# Designing an antibody Fv against a Bacillota HIRAN domain-containing protein

Target sequence: MGSQYVTVTGFRHYYDLKPFAIGQIIRCEKEPTNPYDSEAIRCSLPAIGTVGYIANSHNTRANGTQSAGRIYDRVENIFYIKVMFTTHTKVICRLLPPTVKHPERAMLHQMEQNRGEDYDPWFDEF

Starting heavy and light chains, each numbered sequentially: VH: QVQLVQSGAEVRKPGASVKVSCKASGDSFSLLGISWVRQAPGQGLEWMGSIFTFYGFTAYAQKFQGRVTITADESTSTAYMELSSLRSEDTAIYYCARSTPYDAAFRSWGKGTLVTVSS VL: DIQMTQSPSTLSASIGDRVTITCRASEGILKDLAWYQQKPGKAPKLLIYKASSLKSGAPSRFSGSGSGTDFTLTISSLQPDDFATYYCQQLYGSSRTFGGGTKLEIK

Here is the predicted structure of the unmutated complex.
Amino acid sequence: MGSQYVTVTGFRHYYDLKPFAIGQIIRCEKEPTNPYDSEAIRCSLPAIGTVGYIANSHNTRANGTQSAGRIYDRVENIFYIKVMFTTHTKVICRLLPPTVKHPERAMLHQMEQNRGEDYDPWFDEF
Amino acid sequence: QVQLVQSGAEVRKPGASVKVSCKASGDSFSLLGISWVRQAPGQGLEWMGSIFTFYGFTAYAQKFQGRVTITADESTSTAYMELSSLRSEDTAIYYCARSTPYDAAFRSWGKGTLVTVSS
Amino acid sequence: DIQMTQSPSTLSASIGDRVTITCRASEGILKDLAWYQQKPGKAPKLLIYKASSLKSGAPSRFSGSGSGTDFTLTISSLQPDDFATYYCQQLYGSSRTFGGGTKLEIK
């Protein structure tokens, strides 16, 4: 089975391209109450919140990626994507398999490895 | 646990600038969002801006855009908020607060720094 | 920036009362809402995050509900320690806007 890809768009309404480093894992959540798109899928990062949306139109979706509508019934309410690369106008991400358990932990470990720090969020909370 | 230690009270004249510090302890500073919130006497909480050191950027409330600068020094685990062109209505308690990687809510708060602007 | 409208601004209540405070967002924010308690001379304290998740150590008499634009904070049986000012805060957009606050006073 080949990898599936999506485009993140709408980021100019939030933090522009700043959050989308290559390898960044992004949390995605369906937003059926969105007034502009009932198939909206919201993209967010720890500590900062919303960073964009999965593209759902021909004009916003990069060629070779799946639209939000195309994947909507095939993904969980919450799923994760990984930034592969960006252009001036598009953020290209790979869908992560649903077998990743505790993706928030994976994002935290990735952040700590990029910093070279040993981090245990359980003990830091207490 | 995690503690946020803020610098002491400041008195300034109108037109001056002030820089308040917020030192975090106990964990990885870069993985946390640091935010600045002020409260004028008898008033509510007002978000000024946030720094997201791991991601390398800041965000500011529209009201303060152009007057506030938020920075961080990772080597000392300290965030700073500088407010310029001070006016009497900037008299307030200035809090720093931080979120954890697990949610964006302001889980830990400093005790606040009183900034008084008077002629 | 997303605006948060909080009501009432002042609420008088007696020990044992059920108290409800409301907060409305100017646009949909899903469940990206927090509630804080602040006592005079003290920094705010987080009570509830993600609209309904009670922070560890907060009393179980506090609960939050809502999604989208309309949210409530409920205290099921008011205690003496609960007289304080309460703020909601949105965490959805690029801002972190607070509501105007609700001062809870003893009747």
């Amino acid at each position: 089975m080949g990898s599936q890809y999506v485009t993140v768009t709408g980021f100019r309404h939030y933090y522009d391209l700043k959050p989308f480093a290559i390898g960044q894992i992004i949390r995605c959540e369906k937003e059926p109450t969105n007034p502009y798109d009932s198939e909206a899928i919201r993209c967010s990062l720890p500590a900062i919140g919303t960073v964009g949306y999965i593209a759902n139109s021909h004009n916003t979706r990069a060629n070779g990626t799946q639209s939000a509508g195309r994947i909507y019934d095939r993904v969980e309410n919450i799923f994760y994507i990984k930034v592969m690369f960006t252009t001036h106008t598009k953020v290209i991400c790979r869908l992560l398999p649903p077998t990743v358990k505790h993706p928030e932990r994976a994002m935290l470990h990735q952040m700590e490895q990029n910093r070279g720090e040993d981090y245990d969020p359980w003990f830091d909370e207490f | 646990q995690v503690q946020l230690v803020q610098s002491g009270a400041e008195v300034r004249k109108p037109g001056a600038s002030v820089k308040v510090s917020c030192k975090a302890s106990g964990d990885s500073f870069s993985l946390l969002g640091i935010s600045w919130v002020r409260q004028a006497p008898g008033q509510g909480l007002e978000w000024m801006g946030s720094i997201f050191t791991f991601y390398g950027f800041t965000a500011y409330a529209q009201k303060f855009q152009g007057r506030v600068t938020i920075t961080a020094d990772e080597s000392t685990s300290t965030a700073y908020m500088e407010l310029s062109s001070l006016r009497s209505e900037d008299t307030a308690i200035y809090y720093c607060a931080r979120s954890t990687p697990y949610d964006a809510a302001f889980r830990s708060w400093g005790k606040g720094t009183l900034v008084t602007v008077s002629s | 920036d997303i605006q948060m409208t909080q009501s009432p601004s002042t609420l008088s209540a007696s020990i044992g009362d059920r108290v409800t405070i409301t907060c409305r967002a100017s646009e949909g924010i899903l469940k990206d809402l927090a509630w804080y308690q602040q006592k005079p001379g003290k920094a705010p304290k987080l009570l509830i995050y993600k609209a309904s998740s009670l922070k560890s150590g907060a009393p179980s008499r506090f609960s939050g509900s809502g999604s989208g634009t309309d949210f409530t904070l409920t205290i099921s049986s008011l205690q003496p320690d609960d007289f304080a000012t309460y703020y909601c805060q949105q965490l959805y957009g690029s801002s972190r806007t607070f509501g105007g606050g609700t001062k809870l006073e003893i009747k």

All structures and binding outcomes here were computed, and none was measured by experiment.

## The heavy-chain loops and light CDR3

Round 1 changed heavy Asp27 to His and heavy Tyr102 to His. Asp27 had grazed target Tyr119, and Tyr102 had grazed target Trp122 and Glu125. Carrying both, the binder was predicted to attach about as firmly as before, so the starting sequence remained the working design. Both histidines packed against the target, and His102 hydrogen-bonded to the backbone of target Pro121. Heavy Ala59 lost target Tyr15 as the pose shifted, perhaps offsetting these gains.

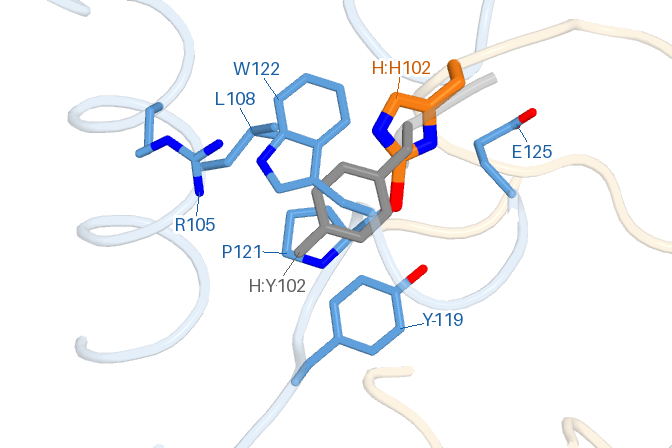
Heavy Tyr102 to His near target Pro121, Trp122 and Glu125, with the old side chain gray, the new one orange and target residues blue. In every panel, a dashed line is a polar contact in that particular model; some don't hold up in repeat predictions, and the text doesn't count them.

Round 2 changed heavy Tyr55 to Trp and light Arg96 to Leu. Tyr55 had rested on target Leu45 and Ile48, and the two residues had hydrogen-bonded to the target backbone at Pro46 and Ile48, respectively. The prediction: a far worse binder, which was discarded. No reliable pose emerged, leaving the cause uncertain, although a leucine side chain cannot donate arginine's hydrogen bond.

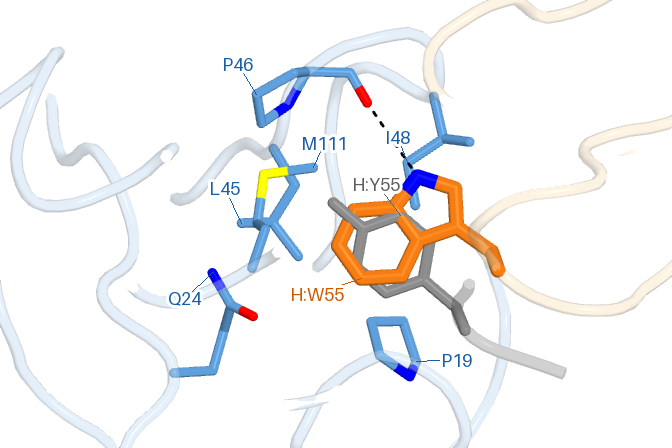
Heavy Tyr55 to Trp near target Leu45, Pro46 and Ile48.

Round 3 changed light Gly93, which skimmed target Tyr14 and Tyr15, to Tyr. With tyrosine in place, predicted binding rose, and this became the working design. The ring packed against target Tyr14, plausibly covering surface that glycine left bare. In the shifted pose, the backbone of heavy Thr58 also hydrogen-bonded to target Lys18.

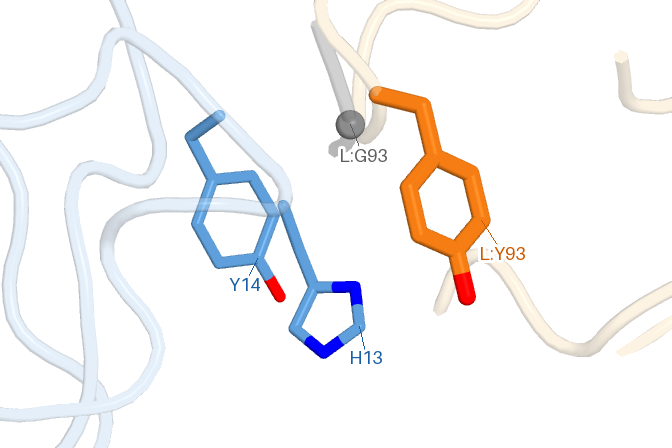
Light Gly93 to Tyr beside target His13 and Tyr14.

## The rim and the CDR3 loops

Round 4 changed heavy Ser28, which had no stable contact, to Thr, and light Lys55, which lay against target Phe126, to Tyr. The pair left predicted affinity about the same and was set aside. Thr28 only brushed target Arg115, and Tyr55 found no lasting partner, suggesting that the lost Phe126 contact had contributed little.

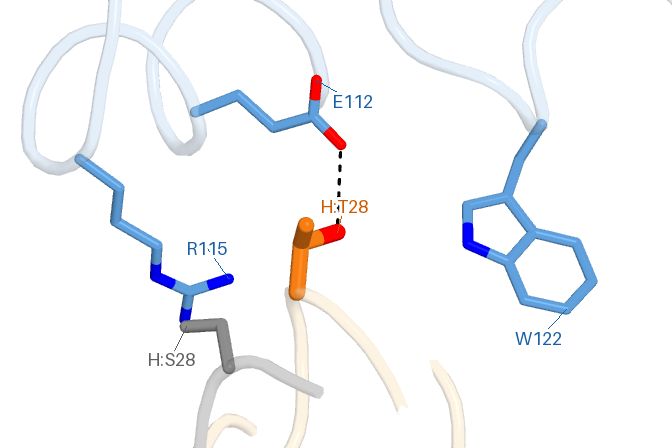
Heavy Ser28 to Thr near target Glu112, Arg115 and Trp122.

Round 5 changed heavy Asp103 to Gly and light Leu30 to Arg. Asp103 had grazed target Ala47, while Leu30 had packed against target Glu31 and Arg42. The variant was expected to bind far more tightly and became the working design. The pose shifted, Gly103 made no stable contact, and Arg30 formed a salt bridge with target Glu31. Pairing that acid with a positive charge offered a likely explanation, though this round could not separate the substitutions.

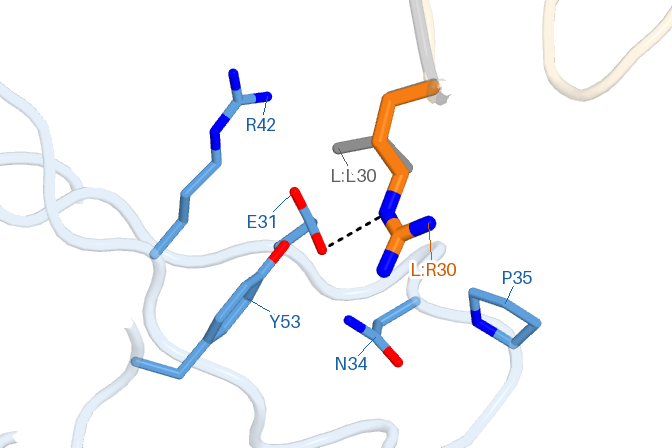
Light Leu30 to Arg near target Glu31, Arg42 and Tyr53, with the old binder laid onto the new pose.

Round 6 changed heavy Ala104 to Pro and light Tyr93 to Phe. Ala104 had rested on target Ile48, and Tyr93 on target His13 and Tyr14. Carrying both, the binder was predicted to attach more firmly, and both were kept. Each new residue touched the target only lightly, so their contacts did not explain the gain. Proline may have stiffened the loop, where heavy Thr100 now reached target Met111.

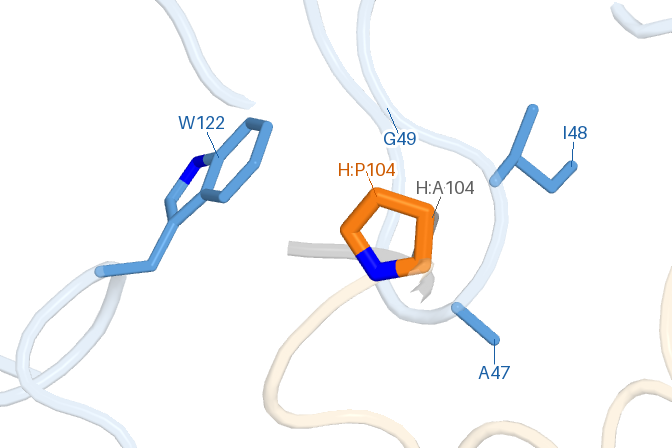
Heavy Ala104 to Pro beside target Ala47, Ile48 and Gly49.

## Heavy CDR2 and CDR3

Round 7 changed heavy Tyr55 to Ile and heavy Gly103, which skimmed target Ala47, to Glu. Tyr55 had packed against target Gln24, Leu45 and Ile48 and hydrogen-bonded to the Pro46 backbone. The computed outcome: a far worse binder, which was dropped. Ile55 moved toward target Tyr15, Lys18 and Pro19, while Glu103 still only skimmed Ala47. The hydrogen bonds from heavy positions 55 and 58 disappeared, but neither substitution could be blamed alone.

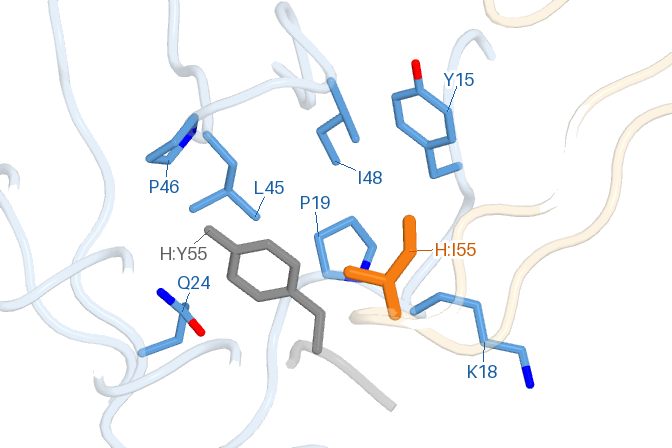
Heavy Tyr55 to Ile among target Tyr15, Lys18, Pro19, Leu45 and Ile48.

Round 8 changed heavy Thr100 to Ile and heavy Arg107 to His. Thr100 had touched target Met111 and shared a backbone hydrogen bond with target Ala47, while Arg107 had formed a salt bridge with target Asp120. With the pair in place, modelled binding stayed about level, and neither was kept. Both new residues packed against target Phe123, and heavy Pro101 took over the Ala47 bond, possibly compensating for the lost bridge.

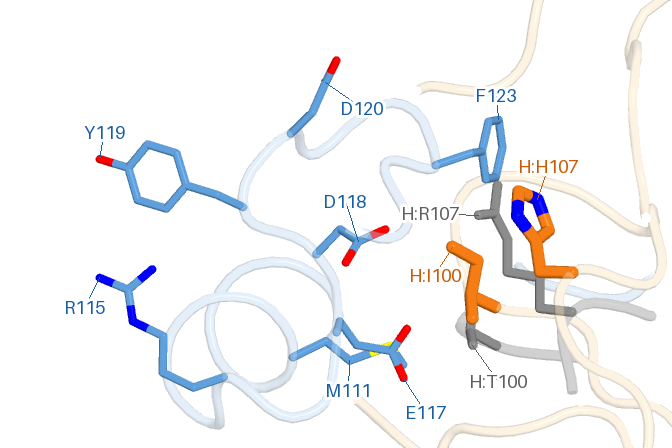
Heavy Thr100 to Ile and Arg107 to His near target Met111, Asp120 and Phe123.

## Light CDR1 and the heavy-chain loops

Round 9 changed light Arg30 to Glu. The arginine had paired with target Glu31 and hydrogen-bonded to target Tyr53. The substitution compromised predicted affinity and was rejected. Glu30 gained a hydrogen bond to target Thr33 but placed its negative charge beside Glu31. This isolated reversal supported a preference for positive charge here.

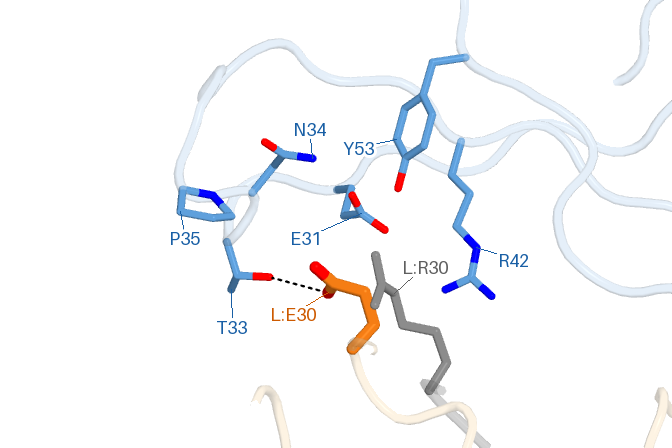
Light Arg30 to Glu near target Glu31, Thr33 and Tyr53.

Round 10 changed heavy Gly103, still skimming target Ala47, back to Asp, and heavy Arg107, the partner of target Asp120, to His. The variant was expected to bind about as well as the working design, which stood. Neither new residue held a contact in the shifted pose. The Asp120 bridge again seemed dispensable, and the tolerance of Asp103 pointed toward light Arg30 as the main contributor in round 5.

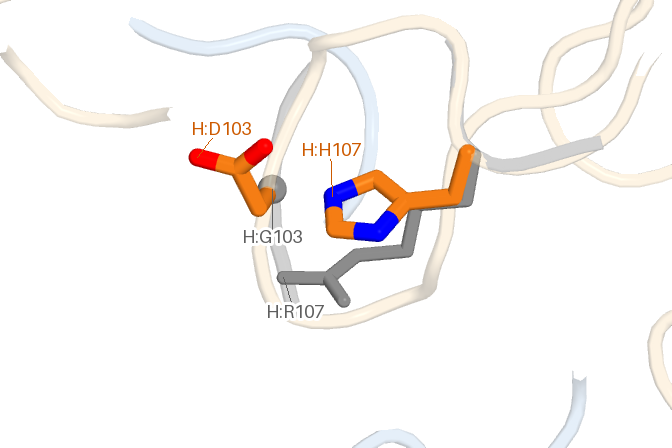
Heavy Arg107 to His and Gly103 to Asp, with the old binder laid onto the new pose and no target residue close enough to draw.

Round 11 changed heavy Asp27 to Asn and heavy Ala59 to Ser. Asp27 had brushed target Met111 and Asn114, and Ala59 had rested on target Tyr15. Carrying both, the binder was predicted to attach with similar firmness, and neither was retained. Asn27 packed against Asn114 and Ser59 kept the Tyr15 contact, consistent with the conservative size of both changes.

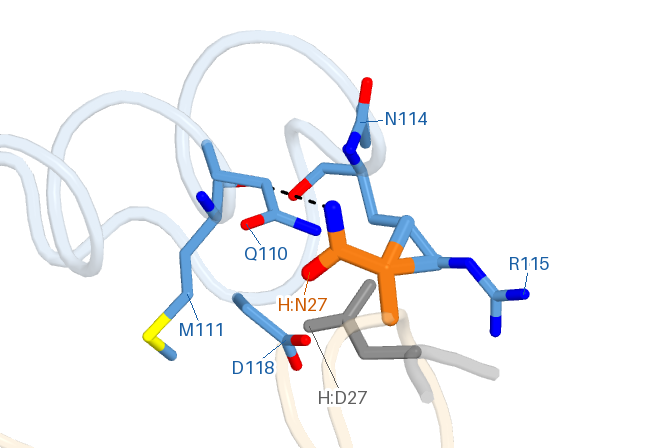
Heavy Asp27 to Asn near target Met111 and Asn114.

## Heavy CDR2 and the surroundings of target Arg42

Round 12 changed heavy Tyr55 to Arg, replacing the ring that lay on target Gln24, Leu45 and Ile48 and bonded to Pro46. The prediction: essentially no change in binding, so tyrosine stayed. In a shifted pose, Arg55 packed against target Pro19 and Ala21 and hydrogen-bonded to the target backbone at Lys18 and Asn114. A long, flexible donor could apparently find alternative partners.

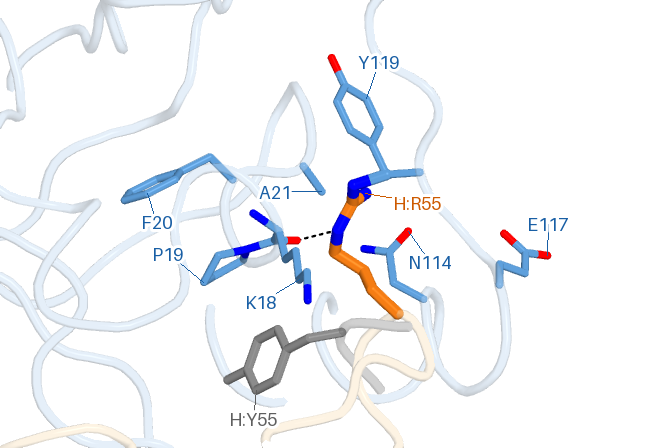
Heavy Tyr55 to Arg near target Lys18, Pro19, Ala21 and Asn114, with the old binder laid onto the new pose.

Round 13 changed heavy Phe57, nestled against target Tyr15, Lys18, Pro19 and Ile48, to Tyr. With the added hydroxyl in place, predicted binding fell, and phenylalanine stayed. Tyr57 retained only Tyr15 and Lys18, and heavy Thr58 lost its hydrogen bond as the pose moved. The hydroxyl probably fitted poorly into this largely nonpolar patch.

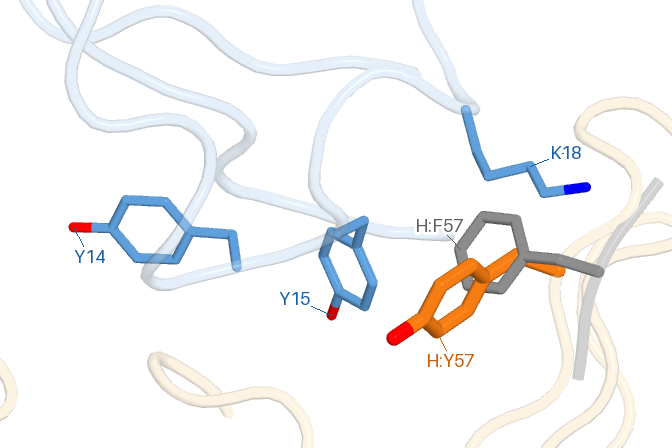
Heavy Phe57 to Tyr near target Tyr14, Tyr15 and Lys18, with the old binder laid onto the new pose.

Round 14 changed heavy Ser99 to Asn and light Asp32 to Ser. Ser99 had touched target Ala47, and Asp32 had formed a salt bridge with target Arg42. The pair sharply reduced predicted affinity and was discarded. Asn99 hydrogen-bonded to the Ala47 backbone, whereas Ser32 had no stable partner. Losing the bridge was the likelier cause, although Asn99 could have contributed.

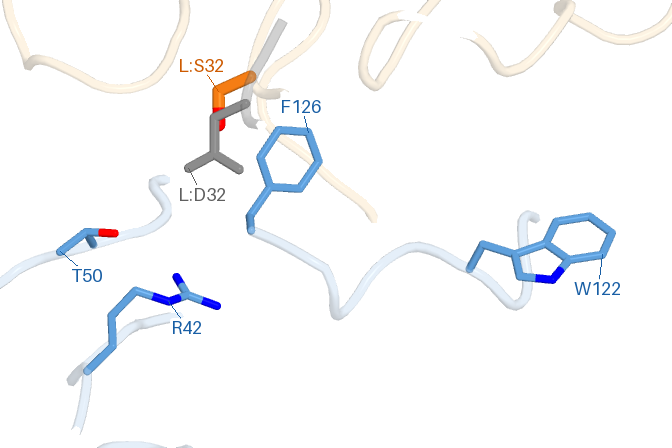
Light Asp32 to Ser near target Arg42 and Thr50.

Round 15 changed heavy Tyr55, still on the patch around target Leu45, to Arg, and light Asp32, the partner of target Arg42, to Glu. The variant was expected to bind about as well as the working design and was not adopted. Arg55 again reached the target Lys18 backbone, and Glu32 preserved the salt bridge. Since Arg55 alone had been neutral, charge appeared to matter more than length at light position 32.

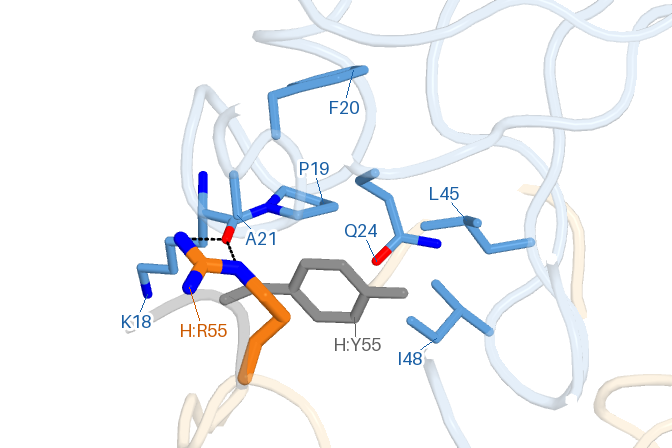
Heavy Tyr55 to Arg near target Lys18, Ala21, Leu45 and Ile48.

## The interface as a whole

The best design came from round 6 and differed from the start at heavy Gly103 and Pro104 and light Arg30 and Phe93. It was predicted to bind far better than the starting antibody, with a confidently modelled interface.

Final sequences: VH: QVQLVQSGAEVRKPGASVKVSCKASGDSFSLLGISWVRQAPGQGLEWMGSIFTFYGFTAYAQKFQGRVTITADESTSTAYMELSSLRSEDTAIYYCARSTPYGPAFRSWGKGTLVTVSS VL: DIQMTQSPSTLSASIGDRVTITCRASEGIRKDLAWYQQKPGKAPKLLIYKASSLKSGAPSRFSGSGSGTDFTLTISSLQPDDFATYYCQQLYFSSRTFGGGTKLEIK

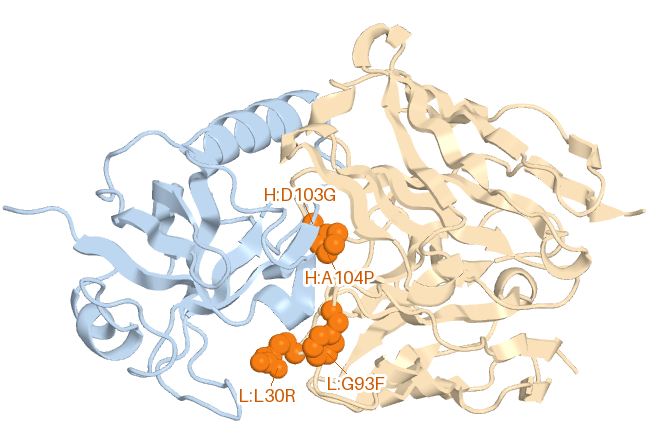
The final complex, with the target pale blue, the binder pale orange and side chains that differ from the start as orange spheres.

The predictions favored complementary charges on light CDR1: arginine at position 30 facing target Glu31, and probably either acid at position 32 facing target Arg42. They also favored an aromatic ring at light 93 beside target Tyr14, and phenylalanine at heavy 57 against target Tyr15, Lys18, Pro19 and Ile48. Heavy 55 accepted tyrosine or arginine, each hydrogen-bonding to the target backbone. Heavy Pro104 was favored, but only tested together with light Phe93, while heavy 27, 28 and 107 tolerated the changes tried.

The predictions argued most directly against an acid at light 30 and a hydroxyl on the heavy 57 ring. On evidence from paired substitutions only, they also discouraged removing the charge at light 32, replacing light Arg96 with leucine, or placing tryptophan or isoleucine at heavy 55.